Designing a minibinder against enolase-phosphatase E1

A tryptophan marks the binding site on enolase-phosphatase E1 from Sordariomycetes, part of a largely nonpolar patch bordered by lysines. The binder is a helical protein of 66 residues. All structures and binding effects described here come from computation, and none has been measured.

Target sequence: MSTAVVSPIKVVLLDIEGTVCPISFVKDVLFPYALNALTKDLDSLWDTEAFQPYKIAFPPEYQQSKEAFSAHAADLIARDVKISYLKSLQGHLWKEGYQKGEFAAPLFPDVADAIARWKASGLRVMIYSSGSVPAQKLFFGHTNATPADLTDNISDWFDTVNAGLKNEQSSYEKIAAKYSSEAAPAEWLFLSDNLKEVEAARAAGMQSLPVIRPGNLPLPVENALSAEAIIDFSSINPTEA

Starting binder: QELLEELGEFFSEEAREFLELLLNFQGAGMSDEDYAFFYWFFFYDADDEEEQKELLEIYKEFKKKQ

Structure prediction before any mutation:
């Protein structure tokens, strides 16, 4: 009936996976992209200098021909085998795919409009994700929105290296401290699909709400925070002037 | 680097594979962005929070010695 209850804020801090985009992005977009590159498009990669370190990282028996390499890579991907030489190749291909604009980051329909609305209201929008800052910038530079590049709308970027682990209170304290001359912790709103992260942000003095998105696992009903969850960002209204 | 190799004996199998990956790719012309994407996927695919902490520690130490 009413919008979500928030006190005055100056900064919206966003998680990515399960919050602004489907948690299935890796499985539904990134894995098929890498599979296609390693099967249908392998001819264009096979002799390139950039590909050679990844080719020689495979066991020798699969390096003998494109057909053997492709079949092994496809089998590993289909069975979701966790093996380092495939993971490094997939990561490389995904980075190149972002850089070439070959896939779009699949934002939920409300996300781009919400970011624009918050910015127009004078708020800063920032990202905090386990995805490294370079990955975050490529994600937001290649979205399904119009325009696709939303990076100019993002004021700062945080990851596990520059801020810390997302379930730790101290990480959120470090983020808030960077802007202590501009915003108190209570003027930050952290949005995440993960209750441990919401709890960590609240422990640091930030406001924080859980987010429920299509494809996410249900929030545990026994945790009181689950009842505070929002289902999209259209219900988030900065304080009235 | 030698310390990272010694500590690898105490990490999970996936964390040790990540350490070995980083060491094997040194000098192969990999960019900082390549390493960031390797770290991201290993972190994403980790089995639990302890493994995630191990991956982060390895990645931070690797970056210091670059």
């Amino acid at each position: 009936m009413s919008t979500a209850v928030v006190s005055p804020i100056k900064v919206v801090l966003l998680d990515i996976e399960g919050t602004v985009c489907p948690i299935s992005f890796v499985k539904d977009v990134l894995f098929p992209y890498a599979l296609n590159a390693l099967t249908k498009d392998l001819d264009s990669l096979w002799d390139t200098e950039a590909f050679q370190p990844y080719k020689i990282a495979f066991p020798p028996e699969y390096q003998q021909s494109k057909e053997a390499f492709s079949a092994h890579a496809a089998d590993l991907i289909a069975r979701d085998v966790k093996i380092s030489y495939l993971k490094s190749l997939q990561g490389h291909l995904w980075k190149e795919g972002y850089q070439k604009g070959e896939f779009a980051a699949p934002l939920f329909p409300d996300v781009a409009d919400a970011i624009a609305r918050w910015k127009a209201s004078g708020l800063r929008v920032m990202i905090y994700s386990s995805g490294s800052v370079p990955a975050q910038k490529l994600f937001f530079g290649h979205t399904n929105a119009t325009p696709a590049d939303l990076t100019d709308n993002i004021s700062d970027w945080f990851d596990t290296v520059n801020a810390g682990l997302k379930n730790e209170q101290s990480s959120y304290e470090k983020i808030a401290a960077k802007y202590s001359s501009e915003a108190a912790p209570a003027e930050w709103l952290f949005l995440s699909d993960n209750l441990k992260e919401v709890e960590a942000a609240r422990a640091a003095g930030m406001q924080s709400l859980p987010v429920i998105r299509p494809g996410n696992l249900p929030l545990p009903v026994e945790n009181a925070l689950s009842a505070e969850a929002i289902i999209d960002f259209s219900s988030i209204n900065p304080t009235e002037a | 680097q030698e310390l990272l190799e010694e500590l690898g004996e105490f990490f999970s199998e996936e964390a040790r594979e990540f350490l070995e990956l980083l060491l094997n790719f040194q000098g192969a012309g990999m960019s900082d962005e390549d390493y960031a994407f390797f770290y991201w996927f290993f972190f994403y695919d980790a089995d639990d929070e302890e493994e995630q902490k191990e991956l982060l520690e390895i990645y931070k130490e690797f970056k210091k010695k670059q």

At the start, binder helix 3 lays aromatic side chains across the patch around that tryptophan, target W94. Helix 2 runs beside target P53, Y54 and S88, and helix 4 covers target T160, V161 and L165. Each variant is made from the incumbent, the best design so far, and compared with it. Mutations always refer to the binder.

1. What does E33->L + F41->A + K60->L do to the starting design? Result: predicted affinity is lower, and the start remains the incumbent. Originally, F41 on helix 3 nestles among target F31, K87, Q90 and W94, while binder E33 touches target K95 and binder K60 touches target V161. The variant cannot be placed reliably. Losing the large ring is a plausible cause, but the three mutations are not separated.

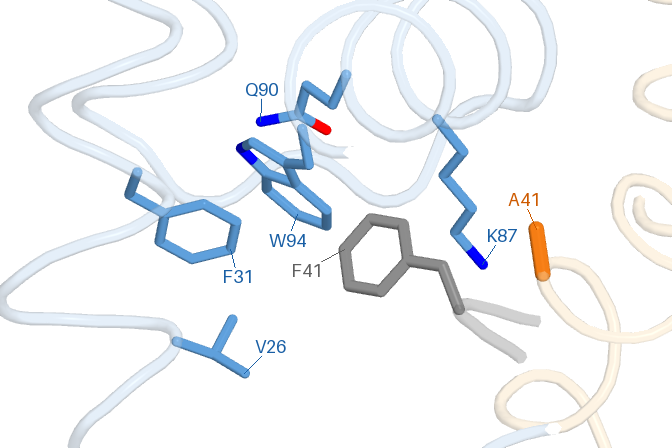
F41->A laid onto the earlier pose near target F31, K87, Q90 and W94, with the old side chain gray, the new one orange and target residues blue. Dashes in these pictures mark polar contacts in a single prediction; the text goes by what most predictions agree on, which may be fewer bonds.

2. How does F37->L + Y44->I + K53->F fare? Result: it scores below the incumbent. On helix 3, F37 lies against target K95, A135 and L138, and Y44 against target V26; on helix 4, K53 meets target L165. The new contacts are uncertain, though trading two aromatic rings for smaller side chains may leave nonpolar surface uncovered.

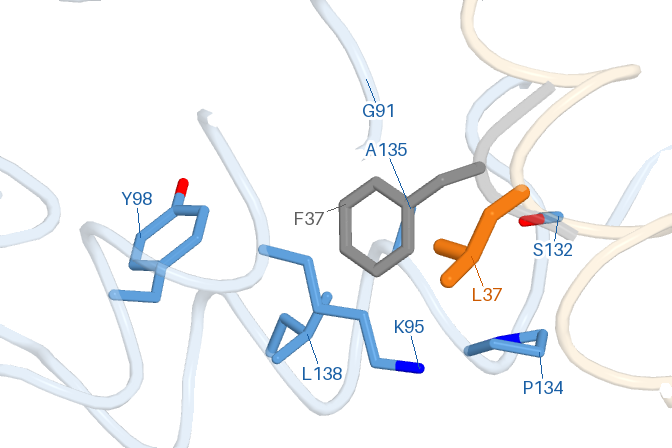
F37->L with target K95, Y98, P134, A135 and L138.

3. What follows from A28->Y + D45->E + D47->K? Result: the calculation disfavors it. In the incumbent, A28 touches target P53, D45 forms salt bridges with target K82 and K87, and loop residue D47 also pairs with target K82. No dependable pose emerges. Placing a lysine where an acid faces a lysine could turn attraction into repulsion, although either other mutation may contribute.

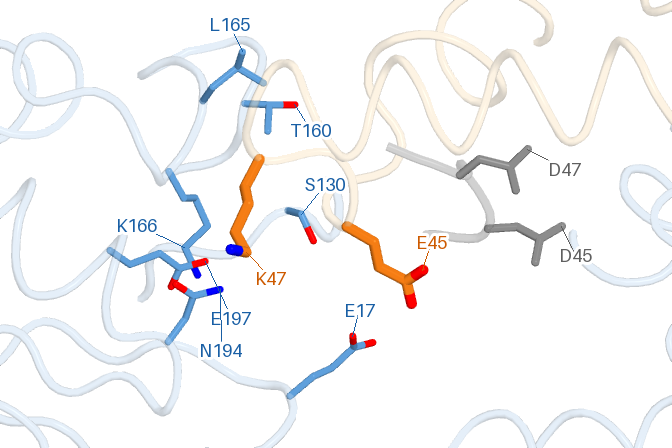
D45->E + D47->K laid onto the earlier pose, with target E17, S130, T160 and L165.

4. What happens with L21->Q alone, on helix 2? Result: predicted affinity is lower. The leucine rests against target S88, and the glutamine variant has no trustworthy placement. Glutamine is similar in size but polar, so in this setting it may give up nonpolar packing without enough in return.

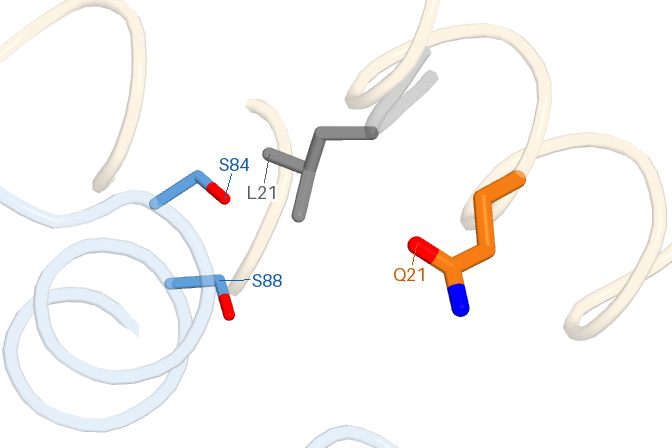
L21->Q laid onto the earlier pose beside target S84 and S88.

5. How does F37->L + L56->V compare? Result: this pair scores below the incumbent. Binder F37 covers target K95, A135 and L138, while L56 on helix 4 covers target T160, V161 and L165. Both replacements stay hydrophobic but shrink, which suggests that reach matters at one or both positions. The modelled complex is too uncertain to confirm this.

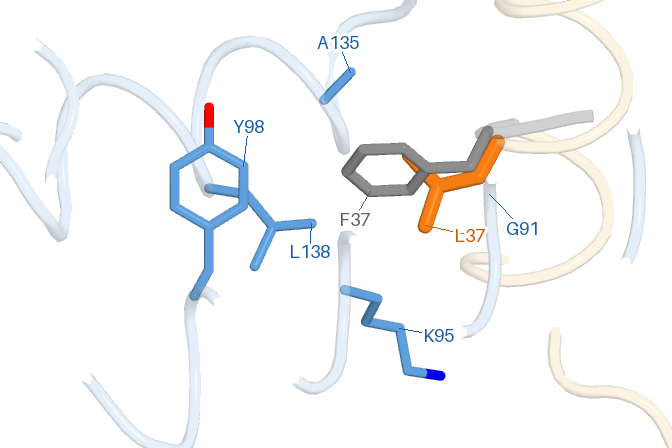
F37->L with target G91, K95, Y98, A135 and L138.

6. What is the effect of I58->V, on helix 4? Result: predicted affinity is higher, and the variant becomes the incumbent. Neither isoleucine nor valine keeps a steady contact with the target. Elsewhere, binder D45 stops packing against target K82 but retains its salt bridges. The contacts do not explain the gain. V58 is carried forward.

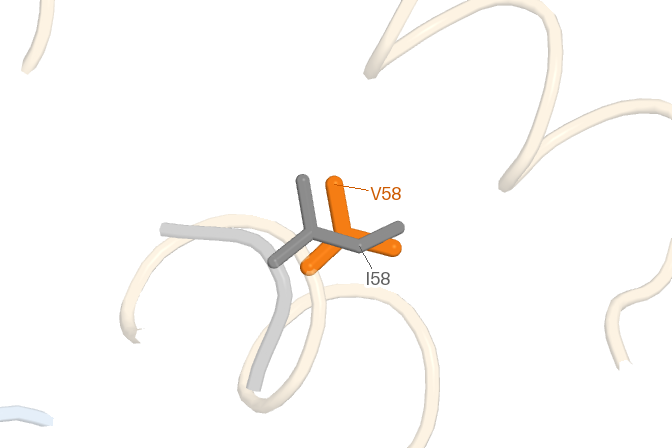
I58->V, with no target residue close enough to be drawn.

7. Where does F43->L + D45->N + D47->N stand? Result: it scores far below the new incumbent. Binder F43 sits against target S130, T160 and L165, and both aspartates pair with target K82, with D45 also reaching target K87. Asparagine keeps roughly the shape of aspartate but cannot form a salt bridge. Lost charge, the lost ring or both may be responsible; the variant's pose is unresolved.

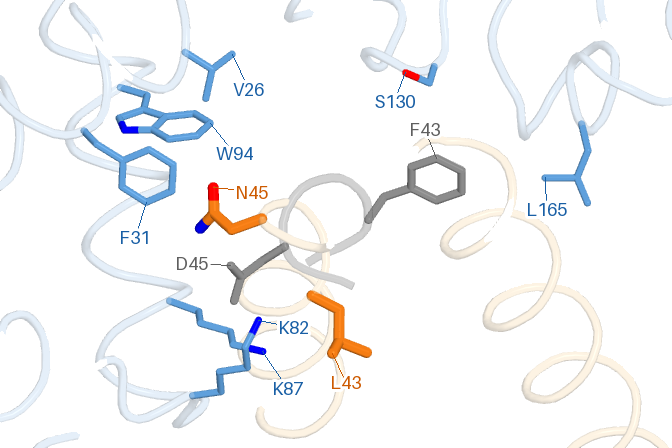
D45->N + F43->L laid onto the earlier pose, with target K82, K87, S130 and L165.

8. What does L21->Q do with V58 in place? Result: predicted affinity is much lower. In this incumbent the leucine touches both target S84 and S88, and the glutamine variant again finds no reliable arrangement. The change on helix 4 evidently does not compensate for this mutation on helix 2.

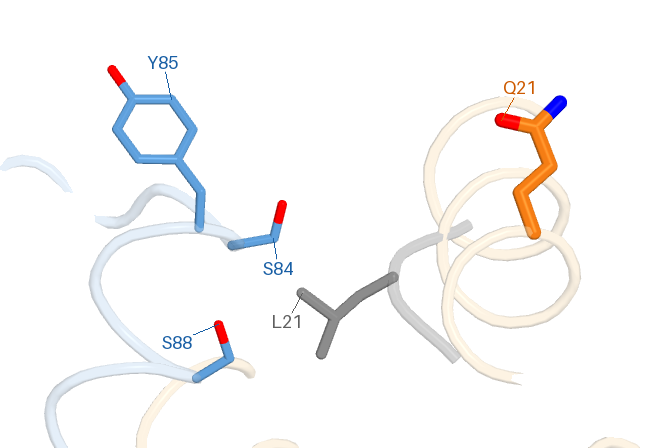
L21->Q laid onto the earlier pose near target S84, Y85 and S88.

9. How does the calculation treat E17->K + A28->L + E33->W? Result: the combination is strongly disfavored. Binder E17 only grazes target K82, I83 and S84, while A28 meets target P53 and E33 meets target K95 and P134. Added positive charge near a target lysine, or crowding by the two bulkier side chains, could be the cause, but there is no credible pose to check.

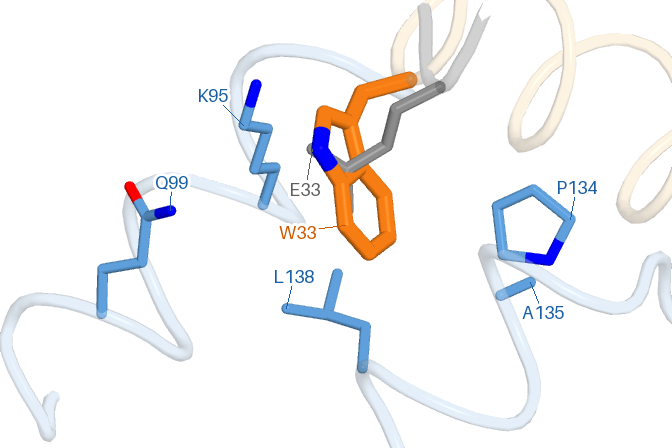
E33->W with target K95, Q99, P134, A135 and L138.

10. What comes of D34->E, on helix 3? Result: the variant scores far below the incumbent. The aspartate forms a salt bridge with target K95, and where the glutamate would sit is unclear. Because this lone mutation keeps the charge and adds just one methylene group, the position probably depends on the exact placement of its carboxylate.

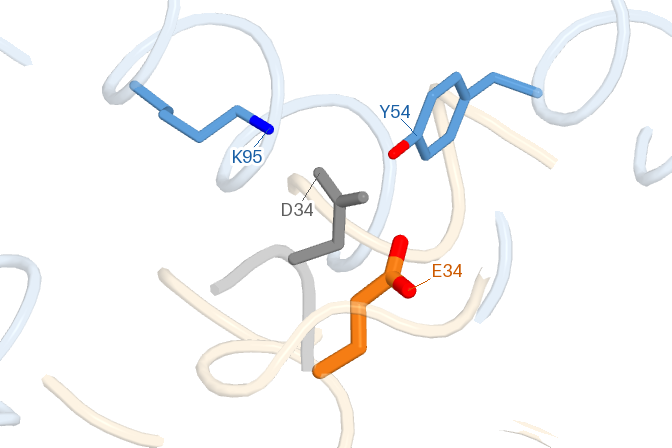
D34->E laid onto the earlier pose beside target Y54 and K95.

11. What about D34->E + F41->M? Result: predicted affinity is much lower. Besides altering the partner of target K95, this puts a flexible chain in place of the ring that fits against target F31, K87, Q90, G91 and W94. The new contacts cannot be established. Since D34->E is already very costly alone, the variant says little about methionine itself.

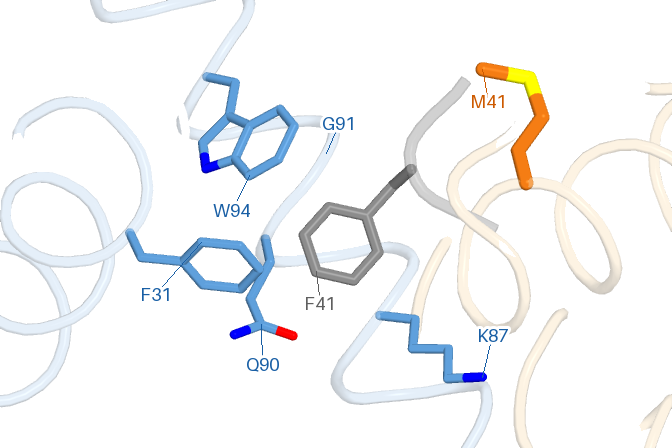
F41->M laid onto the earlier pose among target F31, K87, Q90, G91 and W94.

12. How does L21->S + K60->Y perform? Result: the calculation strongly disfavors it. Binder L21 lies against target S84 and S88, and K60 on helix 4 against target V161. The variant settles into no clear position. Small, polar serine may forfeit the leucine's packing, though the tyrosine's share of the loss is unknown.

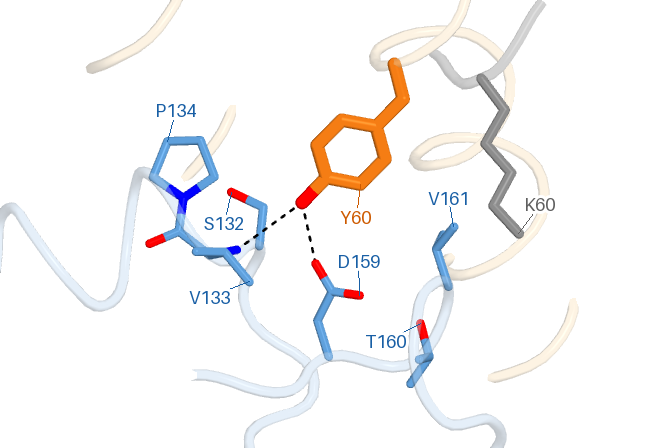
K60->Y with target P134, D159, T160 and V161.

13. What does Y39->N + F41->Y, both on helix 3, bring? Result: it scores far below the incumbent. Binder Y39 hydrogen-bonds to target T160 and touches V161, which the shorter asparagine may not reach. Tyrosine at 41 would add a hydroxyl to the snug space by target F31 and W94. Both explanations are inferences, as the binding mode is uncertain.

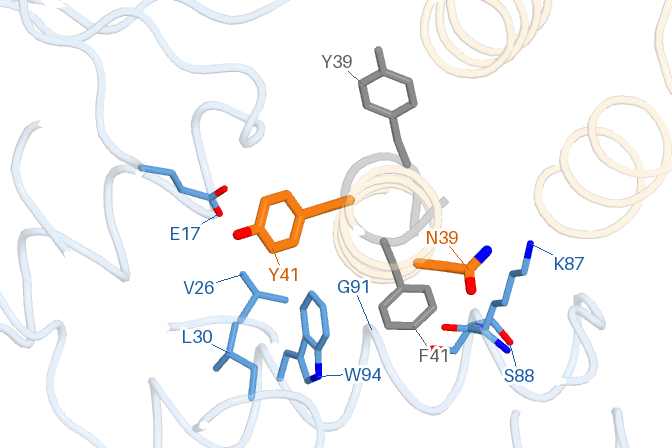
F41->Y + Y39->N laid onto the earlier pose, with target V26, L30, K87, G91 and W94.

14. How does L21->I compare with the incumbent? Result: predicted affinity is lower. Isoleucine keeps the contact with target S84 but loses S88. Elsewhere, binder W40 trades target A135 for V26, binder D45 regains packing on target K82, and binder E14 loses its salt bridge to target K87. Branching closer to the backbone may shift how helix 2 sits, with effects across the interface.

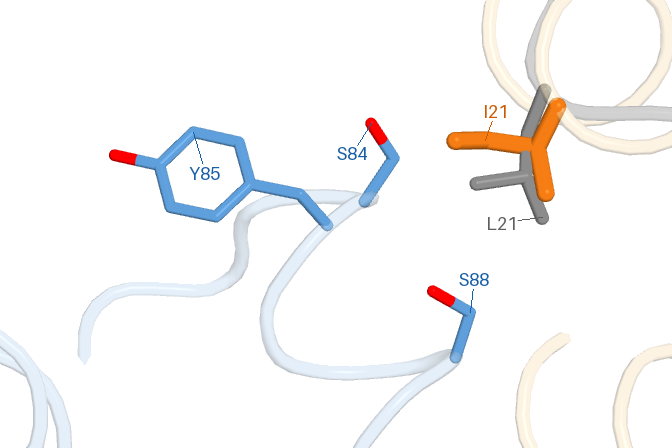
L21->I beside target S84, Y85 and S88.

15. What is the effect of E14->S, on helix 2? Result: it is disfavored by the calculation. The glutamate pairs with target K87, a salt bridge that short, neutral serine cannot make. Although the variant has no dependable pose, this single mutation suggests that the charge pair helps the present incumbent.

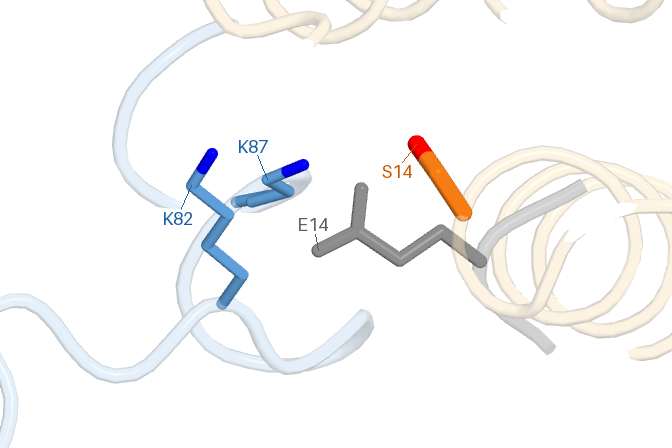
E14->S with target K82 and K87.

16. What happens with F38->M + K53->R? Result: the variant scores far above the incumbent and replaces it. On helix 3, methionine keeps the phenylalanine's contacts with target Y54 and S88. On helix 4, arginine still lies against target L165 and adds a salt bridge to E168, while binder K60 loses touch with target V161. The new charge pair may help, as may methionine's more adaptable fit, but neither is tested alone. Both are carried forward.

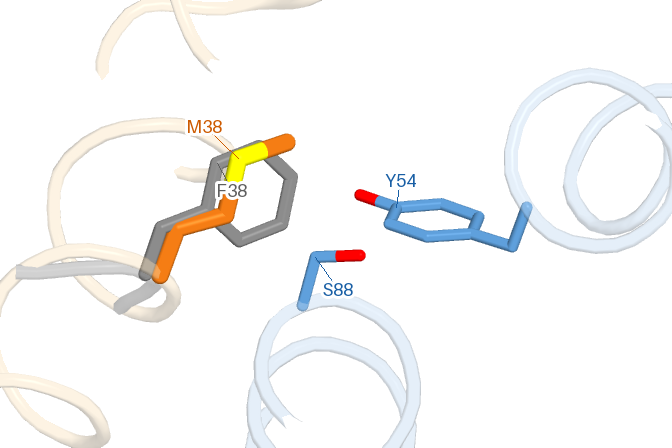
F38->M beside target Y54 and S88.

17. How does L21->Q + N24->F + M30->V fare? Result: predicted affinity is higher, and all three mutations enter the incumbent. Q21 touches target S84 and Y85 and hydrogen-bonds to S88, where leucine only packs. F24 on helix 2 reaches target I56 and A57, whereas asparagine has no lasting contact. In the loop, V30 keeps target P53 but releases Y54. Binder D34 gains hydrogen bonds to target Y54 and H92 plus packing on K95, and binder E33 leaves target P134. Since L21->Q loses twice alone, its companions probably either support the glutamine or outweigh its cost.

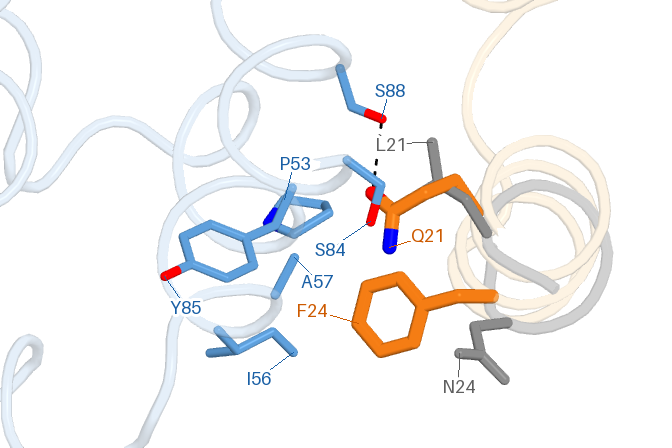
L21->Q + N24->F with target I56, A57, S84, Y85 and S88.

18. What follows from D34->V + L56->E? Result: the calculation strongly disfavors it, and the incumbent stays. Binder D34 links target Y54, H92 and K95 through polar bonds that a valine side chain cannot form. Binder L56 covers target T160, V161 and L165, a mostly nonpolar surface ill suited to glutamate. Either mismatch could explain the loss, and the variant cannot be positioned with confidence.

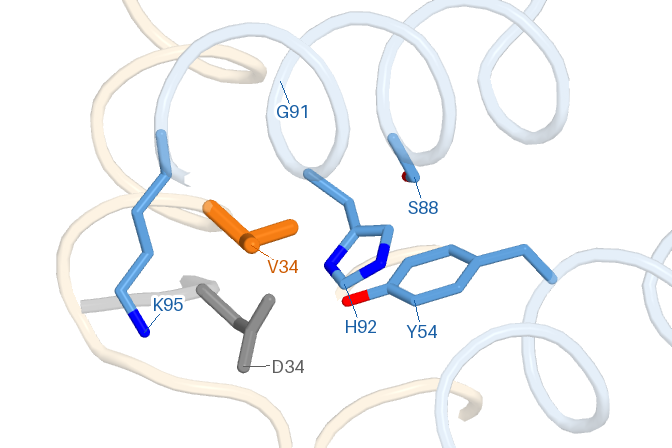
D34->V with target Y54, S88, G91, H92 and K95.

The best design overall is variant 17, carrying L21->Q + N24->F + M30->V + F38->M + K53->R + I58->V. Its predicted affinity is much higher than that of the start, and its interface is modelled with confidence.

Final binder: QELLEELGEFFSEEAREFLEQLLFFQGAGVSDEDYAFMYWFFFYDADDEEEQRELLEVYKEFKKKQ

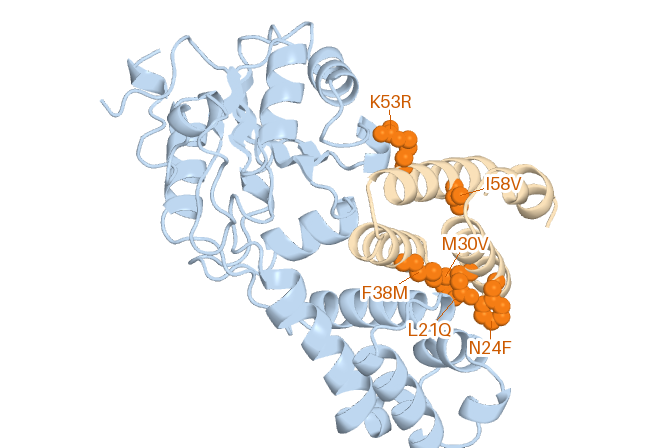
The whole final complex, with the target pale blue, the binder pale orange and side chains that differ from the start as orange spheres.

Against this target, the predictions favor an aromatic face on binder helix 3. F37, W40 and F41 gather around target W94, with Y39, F42, F43 and Y44 extending the cover. Every variant that alters 37, 39, 41, 43 or 44 loses, though always with several mutations at once. Position 38 accepts methionine.

Around that core, the predictions favor matching charges: a short acid at binder 34 for target K95, Y54 and H92, aspartates at 45 and 47 for the target's K82 and K87 patch, and arginine at 53, introduced together with M38, for target E168. Glutamate is preferred to serine at 14, although its salt bridge is absent from the final model. On the flanks, the best design sets L56 over target V161 and L165, and F24 over target I56 and A57. Position 21 depends on context: leucine beats both single replacements, and glutamine succeeds only alongside F24 and V30.

The calculations argue against lengthening D34 and, less directly, against shrinking the core rings, neutralizing or reversing the acids that face the target's lysines, and placing charge on its nonpolar surfaces.